# A minibinder sheet against a TraR/DksA helix

The site posed a problem of mixed chemistry: an exposed helical surface on which hydrophobic side chains lay among charged and polar ones. The target was a TraR/DksA C4-type zinc finger protein from Gammaproteobacteria, and the binder was an 85-residue minibinder that faced it with four strands.

Target sequence: MPFQEYKRRLIQRKMELERQQVSLQQDLSKEHSHDFAEQAQERENDDVLTSLKHHAEAELAEINQALLRMEQGVYAQCTRCGAKINPARLEALPATAFCVNCSH

Starting binder: SLEEVERQIRELAEEARREGSASMSVRLESERRGRKVLVVVYIQDDRGRLEIYLMHEIDGEVEIFEFDEVEDVLREVREAYRRIQ

Predicted complex (target, then binder):
Amino acid sequence: MPFQEYKRRLIQRKMELERQQVSLQQDLSKEHSHDFAEQAQERENDDVLTSLKHHAEAELAEINQALLRMEQGVYAQCTRCGAKINPARLEALPATAFCVNCSH
Amino acid sequence: SLEEVERQIRELAEEARREGSASMSVRLESERRGRKVLVVVYIQDDRGRLEIYLMHEIDGEVEIFEFDEVEDVLREVREAYRRIQ
Repeated sequence: MPFQEYKRRLIQRKMELERQQVSLQQDLSKEHSHDFAEQAQERENDDVLTSLKHHAEAELAEINQALLRMEQGVYAQCTRCGAKINPARLEALPATAFCVNCSH
Repeated sequence: SLEEVERQIRELAEEARREGSASMSVRLESERRGRKVLVVVYIQDDRGRLEIYLMHEIDGEVEIFEFDEVEDVLREVREAYRRIQ
């Protein structure tokens, strides 16, 4: 039962990130002004939006891997050393693949 | 269009049965008022039974639903679309 609640939290976060990616893709697709001063500001905004997209993609990948580990029955097992991941750590970081000793 | 999104959701369910899980996100726009609903669907097949998660956002307000039937998802999406008309 505790893993079912963590699964729900991971899916909800996954869905939120996917919603944000739809919004970010629209913003990055907008046509830019031909005015040089406005183009400089729009480029700064595009750089921020691209960084947010990459962070969201990385978090999605981590979540998908955690969901896969749940399906495989090894959710609470550190992928580096095989030790049980402390439940308090999973509560704080449901997508983590590592025990505290193996995390960077 | 609503009709296209409904078709996509049905196709997503078939993909989940083949692949174990599938997800989609899409924007539905009102043709009359320029309002939008963002729809996210995640479907997982658990030994022939679907677990379906629906999120939609209207005017910044997010609602999350869990279903086990595709038709219930479609009903909720139609209702969200009606609300933005």

All structures and binding effects here were model predictions, and experiments might show something different.

## The middle of the sheet and its flanks

The first mutant, p.Tyr53Val, replaced a strand 3 tyrosine that rested against target Ile11 and Met15. Judged against the starting design, its predicted hold was far looser. No reliable bound arrangement emerged, possibly because valine was too short to cover the hydrophobic surface that the ring had reached. Tyr53 stayed.

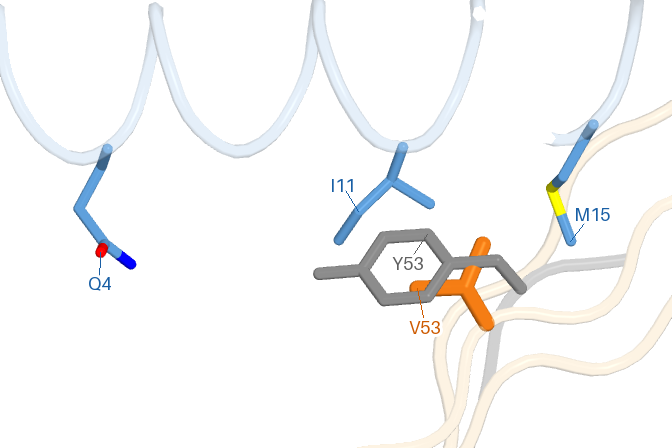
Binder p.Tyr53Val near target Gln4, Ile11 and Met15, with the old side chain gray, the new one orange and target residues blue. Throughout, dashed lines are the polar contacts of just the one model drawn; the text goes by what most predictions agree on, which may be fewer bonds.

In p.Arg27Glu/p.Val40Arg, the original strand 1 arginine had grazed target Val22, Ser23 and Gln26, while the strand 2 valine had packed against target Met15 and Arg19. This mutant was expected to bind less tightly than the current lead and was dropped. It could not be placed on the target with confidence. Repulsion between binder Arg40 and target Arg19 was plausible, but neither replacement was tested alone.

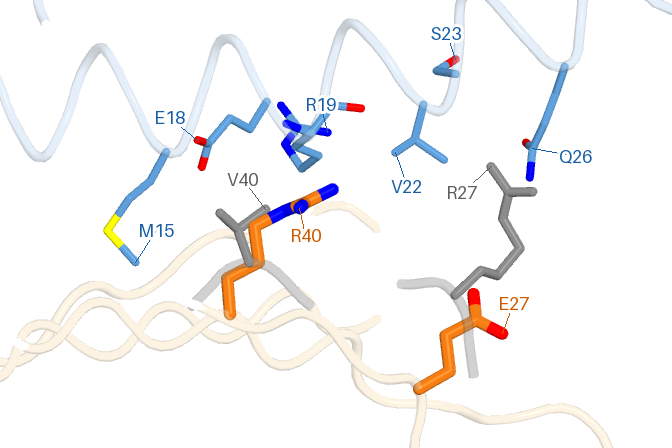
Binder p.Arg27Glu/p.Val40Arg with target Met15, Glu18, Arg19, Val22, Ser23 and Gln26.

Mutant p.Arg27Ile/p.Lys36Thr changed the same arginine and a strand 2 lysine that brushed target Gln26. When both went into the binder, predicted affinity held about level, and neither was kept. Binder Ile27 lay against target Val22 and Gln26, while Thr36 found no lasting partner. Binder Val40 gained contact with target Glu18, and binder Met55 lost target Glu16. Gains and losses may have cancelled.

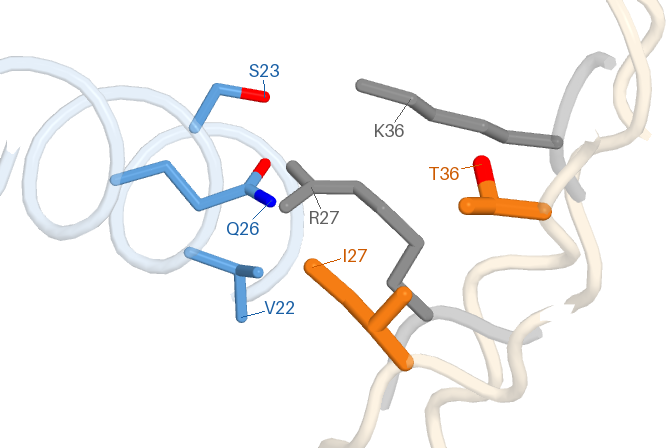
Binder p.Arg27Ile/p.Lys36Thr with target Val22, Ser23 and Gln26.

Mutant p.Arg27Ile/p.Val62Gln paired that isoleucine with a replacement on strand 4, where valine had only skimmed target Arg19. It was annotated as affinity-enhancing in the predictions and became the current lead. Binder Ile27 packed against target Val22, and hydrogen bonds joined binder Gln62 to target Glu16 and binder Lys36 to target Gln26. Both hydrophobic packing and polar contacts could have helped, so neither replacement earned sole credit.

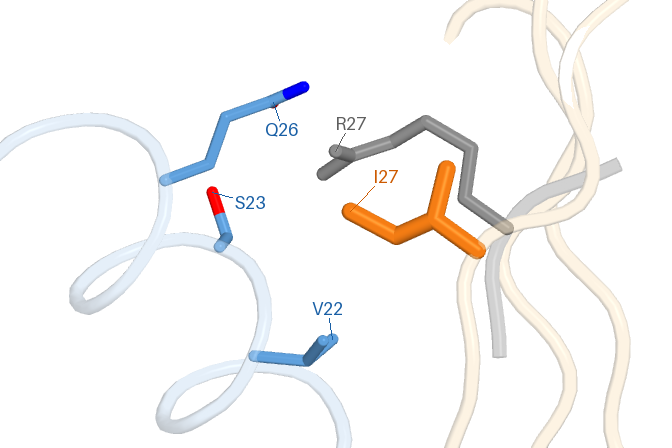
Binder p.Arg27Ile with target Val22, Ser23 and Gln26.

On strand 1, p.Ser25Ala removed the hydroxyl from a serine in marginal contact with target Glu18 and Val22. Relative to the current lead, modelled binding improved, and the replacement was carried forward. Alanine settled against both residues. Its methyl group probably suited the valine and the glutamate's hydrocarbon stem better than a hydroxyl needing a polar partner.

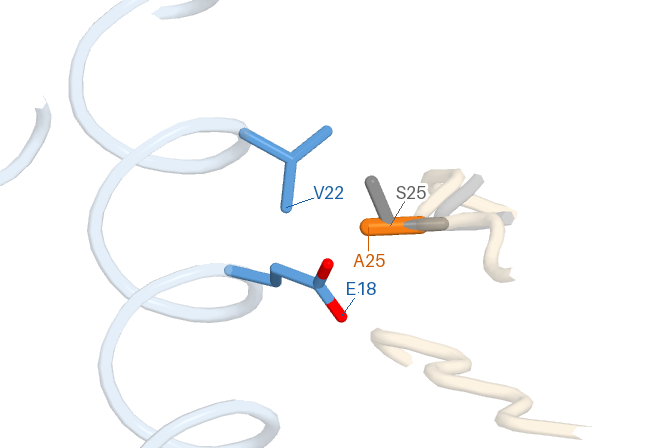
Binder p.Ser25Ala with target Glu18 and Val22.

Mutant p.Gln62Trp exchanged the glutamine that hydrogen-bonded to target Glu16. The computed outcome was a loss of binding, so Gln62 remained. Tryptophan made only glancing contact with target Gln12 and Glu16, and binder Tyr42 lost its packing against target Met15. The large ring apparently offered too little to repay the missing hydrogen bond.

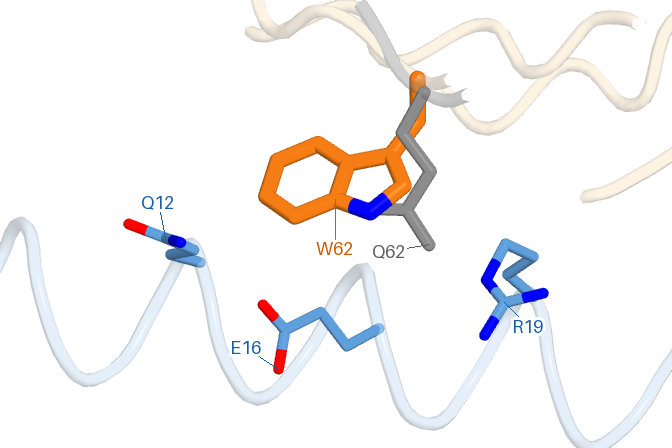
Binder p.Gln62Trp with target Gln12, Glu16 and Arg19.

## Around target Glu18 and Arg19

On strand 2, p.Leu38Ile replaced a leucine lying against target Arg19. Judged against the current lead, its predicted hold was firmer, and it became the new lead. Isoleucine touched the same arginine, while binder Tyr42 lost packing against target Met15, so the contacts did not explain the gain. Isoleucine's preference for strands was at most a partial explanation.

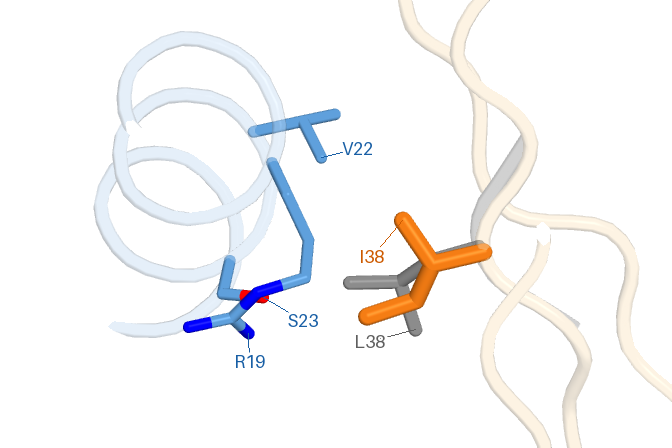
Binder p.Leu38Ile with target Arg19, Val22 and Ser23.

Mutant p.Val40Leu enlarged the residue seated on target Met15 and Arg19. It was expected to bind less tightly than the current lead and was set aside. Leucine contacted target Glu18 and Arg19 but no longer Met15. Binder Ala25 also lost target Glu18, and binder Met55 lost target Glu16, suggesting that the extra bulk disturbed the fit of neighbouring strands.

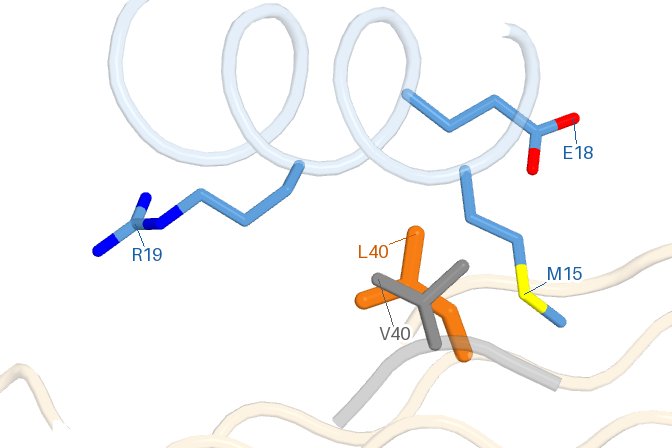
Binder p.Val40Leu with target Met15, Glu18 and Arg19.

Mutant p.Ser23Lys/p.Lys36His altered a strand 1 serine hydrogen-bonded to target Glu18 and the lysine hydrogen-bonded to target Gln26. With these in the binder, predicted affinity fell sharply, and both were discarded. Binder Lys23 packed against target Glu18 and formed a salt bridge with it, but binder His36 made no stable contact. Binder Glu29 also lost its hydrogen bond to target Gln26, and binder Met55 left target Glu16. These losses may have outweighed the salt bridge, though the effects of the two replacements could not be separated.

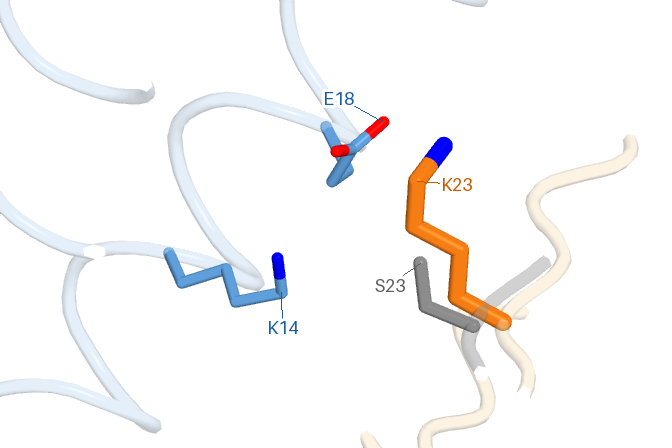
Binder p.Ser23Lys with target Lys14 and Glu18.

## Aromatic packing and salt bridges

Mutant p.Tyr42Phe took the hydroxyl off a strand 2 ring that covered target Ile11 and Lys14. It was classed as affinity-preserving by prediction and was not adopted. Phenylalanine kept those contacts and also reached target Leu67, which suggested that the hydroxyl contributed little.

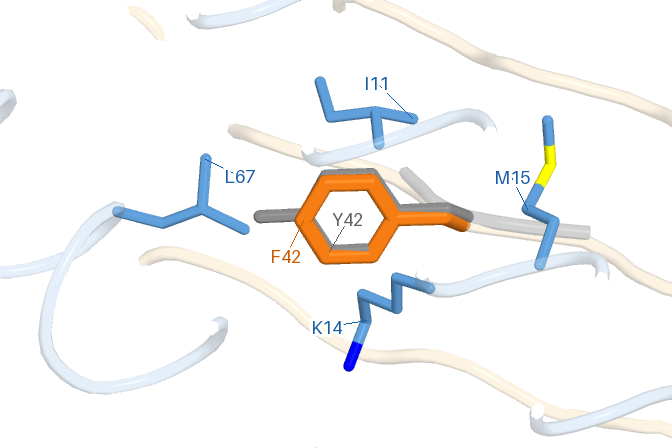
Binder p.Tyr42Phe with target Ile11, Lys14, Met15 and Leu67.

On strand 3, p.Glu57Asp shortened a glutamate that packed against target Arg19 and formed a salt bridge with it. Relative to the current lead, computed binding persisted essentially unchanged, and Glu57 stayed. Aspartate preserved both interactions, and binder Ile64 gained contact with target Met15. The flexible arginine could probably accommodate either length of acid.

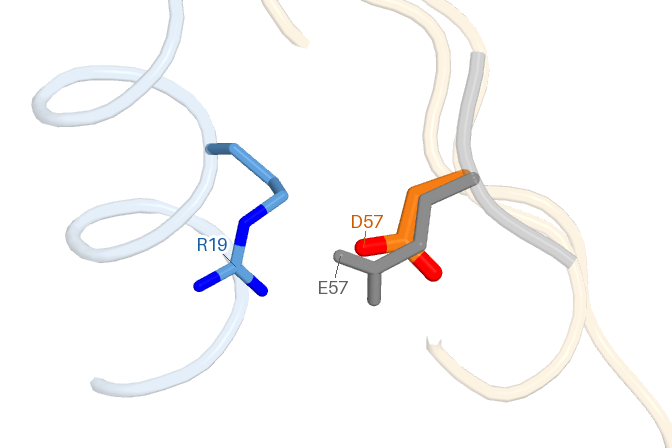
Binder p.Glu57Asp with target Arg19.

On strand 4, p.Glu66Gln neutralized the salt-bridge partner of target Arg8. The predicted outcome was no real change in binding, and the current lead stood. Glutamine had no persistent target contact, and binder Ile64 lost target Gln12. This edge salt bridge may have been worth little because water competed for its charges.

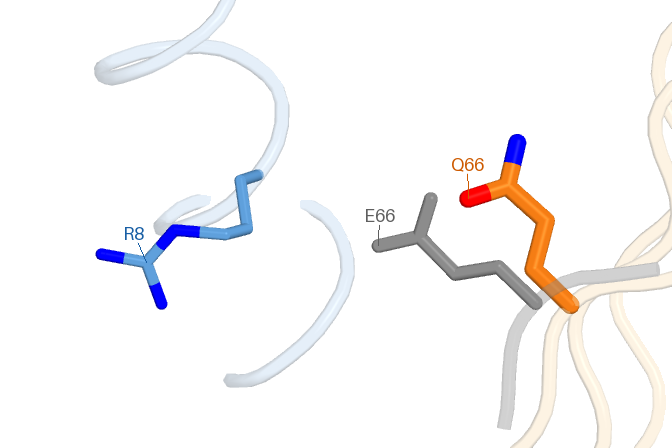
Binder p.Glu66Gln with target Arg8.

## Strands 1 and 2 along the helix

Mutant p.Tyr42Gly removed the entire side chain from over target Ile11 and Lys14. Its modelled hold was looser than the current lead's, so Tyr42 was retained. Glycine made no sustained contact, binder Met55 lost target Glu16, and binder Val40 picked up target Glu18. Since phenylalanine had been tolerated, the missing ring was a likely cause, although glycine might also have loosened the strand.

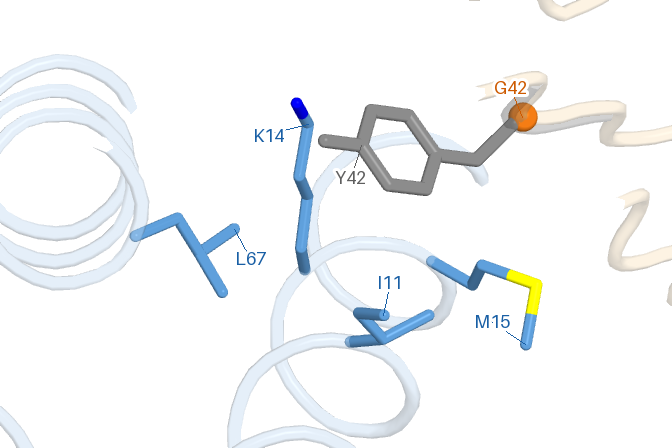
Binder p.Tyr42Gly with target Ile11, Lys14, Met15 and Leu67.

Mutant p.Val40Asp put an acid in place of the valine on target Met15 and Arg19. It was expected to bind far less tightly than the current lead and was rejected. Aspartate touched target Met15 and Glu18, bringing its negative charge close to the glutamate's. Binder Ile27 lost target Gln26, and binder Met55 and Gln62 both lost target Glu16. Repulsion and the cost of burying a charge probably unsettled the wider interface.

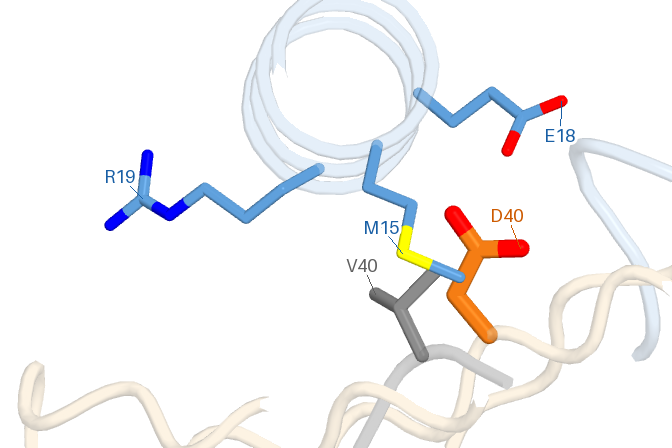
Binder p.Val40Asp with target Met15, Glu18 and Arg19.

Mutant p.Ile38Asp introduced the same acid where isoleucine lay on target Arg19. With aspartate in the binder, predicted affinity roughly held, and Ile38 stayed. The new residue kept the packing and added a salt bridge to that arginine. Binder Tyr42 gained target Met15, while binder Lys36 lost its hydrogen bond to target Gln26. Charge pairing may have made up for aspartate's poorer fit to a strand.

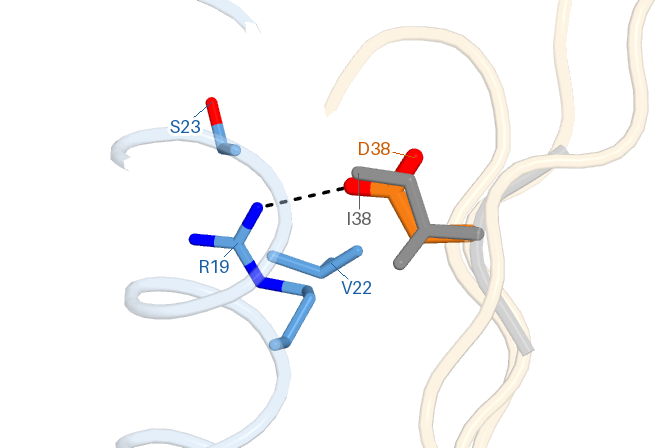
Binder p.Ile38Asp with target Arg19, Val22 and Ser23.

On strand 1, p.Val26Ala trimmed a valine that scarcely reached target Val22. It was annotated as preserving computed affinity and was not carried forward. Alanine's contact was similarly faint, and binder Val40 gained target Glu18. This side chain seemed to contribute little to the interface.

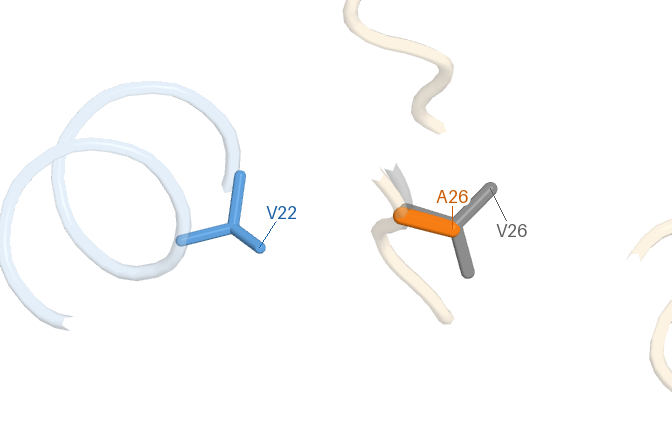
Binder p.Val26Ala with target Val22.

## The whole interface

The best design overall carried p.Ser25Ala/p.Arg27Ile/p.Leu38Ile/p.Val62Gln. It was predicted to bind far better than the starting design, with a confidently modelled interface.

Final binder: SLEEVERQIRELAEEARREGSASMAVILESERRGRKVIVVVYIQDDRGRLEIYLMHEIDGEQEIFEFDEVEDVLREVREAYRRIQ

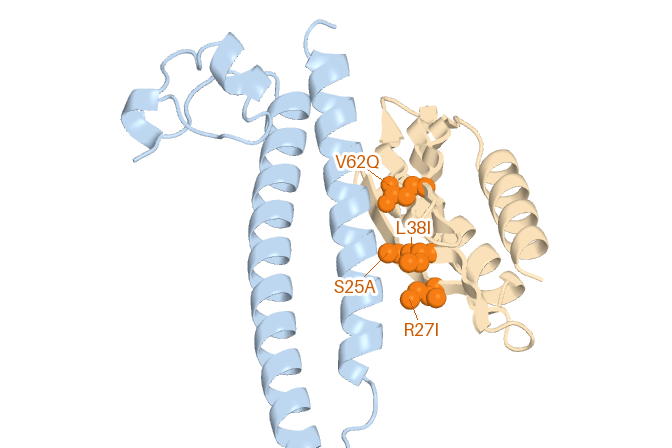
The final complex, with the target pale blue, the binder pale orange and side chains that differ from the start as orange spheres.

The predictions favored a hydrophobic centre on the binder: Tyr53 over target Ile11 and Met15, an aromatic ring at position 42 over target Ile11 and Lys14, and a compact valine at 40. Beside it, they favored binder Ala25 against target Glu18 and Val22, and either isoleucine or aspartate at binder position 38 against target Arg19. Binder Ile27 and Gln62 were favored as a pair, the former packing against target Val22 and the latter hydrogen-bonding to target Glu16.

At the rim, the best design kept hydrogen bonds from binder Ser23 to target Glu18 and from binder Glu29 and Lys36 to target Gln26. Either acid served at binder position 57, and the charge at 66 appeared dispensable. The predictions argued against stripping the binder's rings at 42 or 53, adding bulk or charge at 40, placing tryptophan at 62, or combining Lys23 with His36.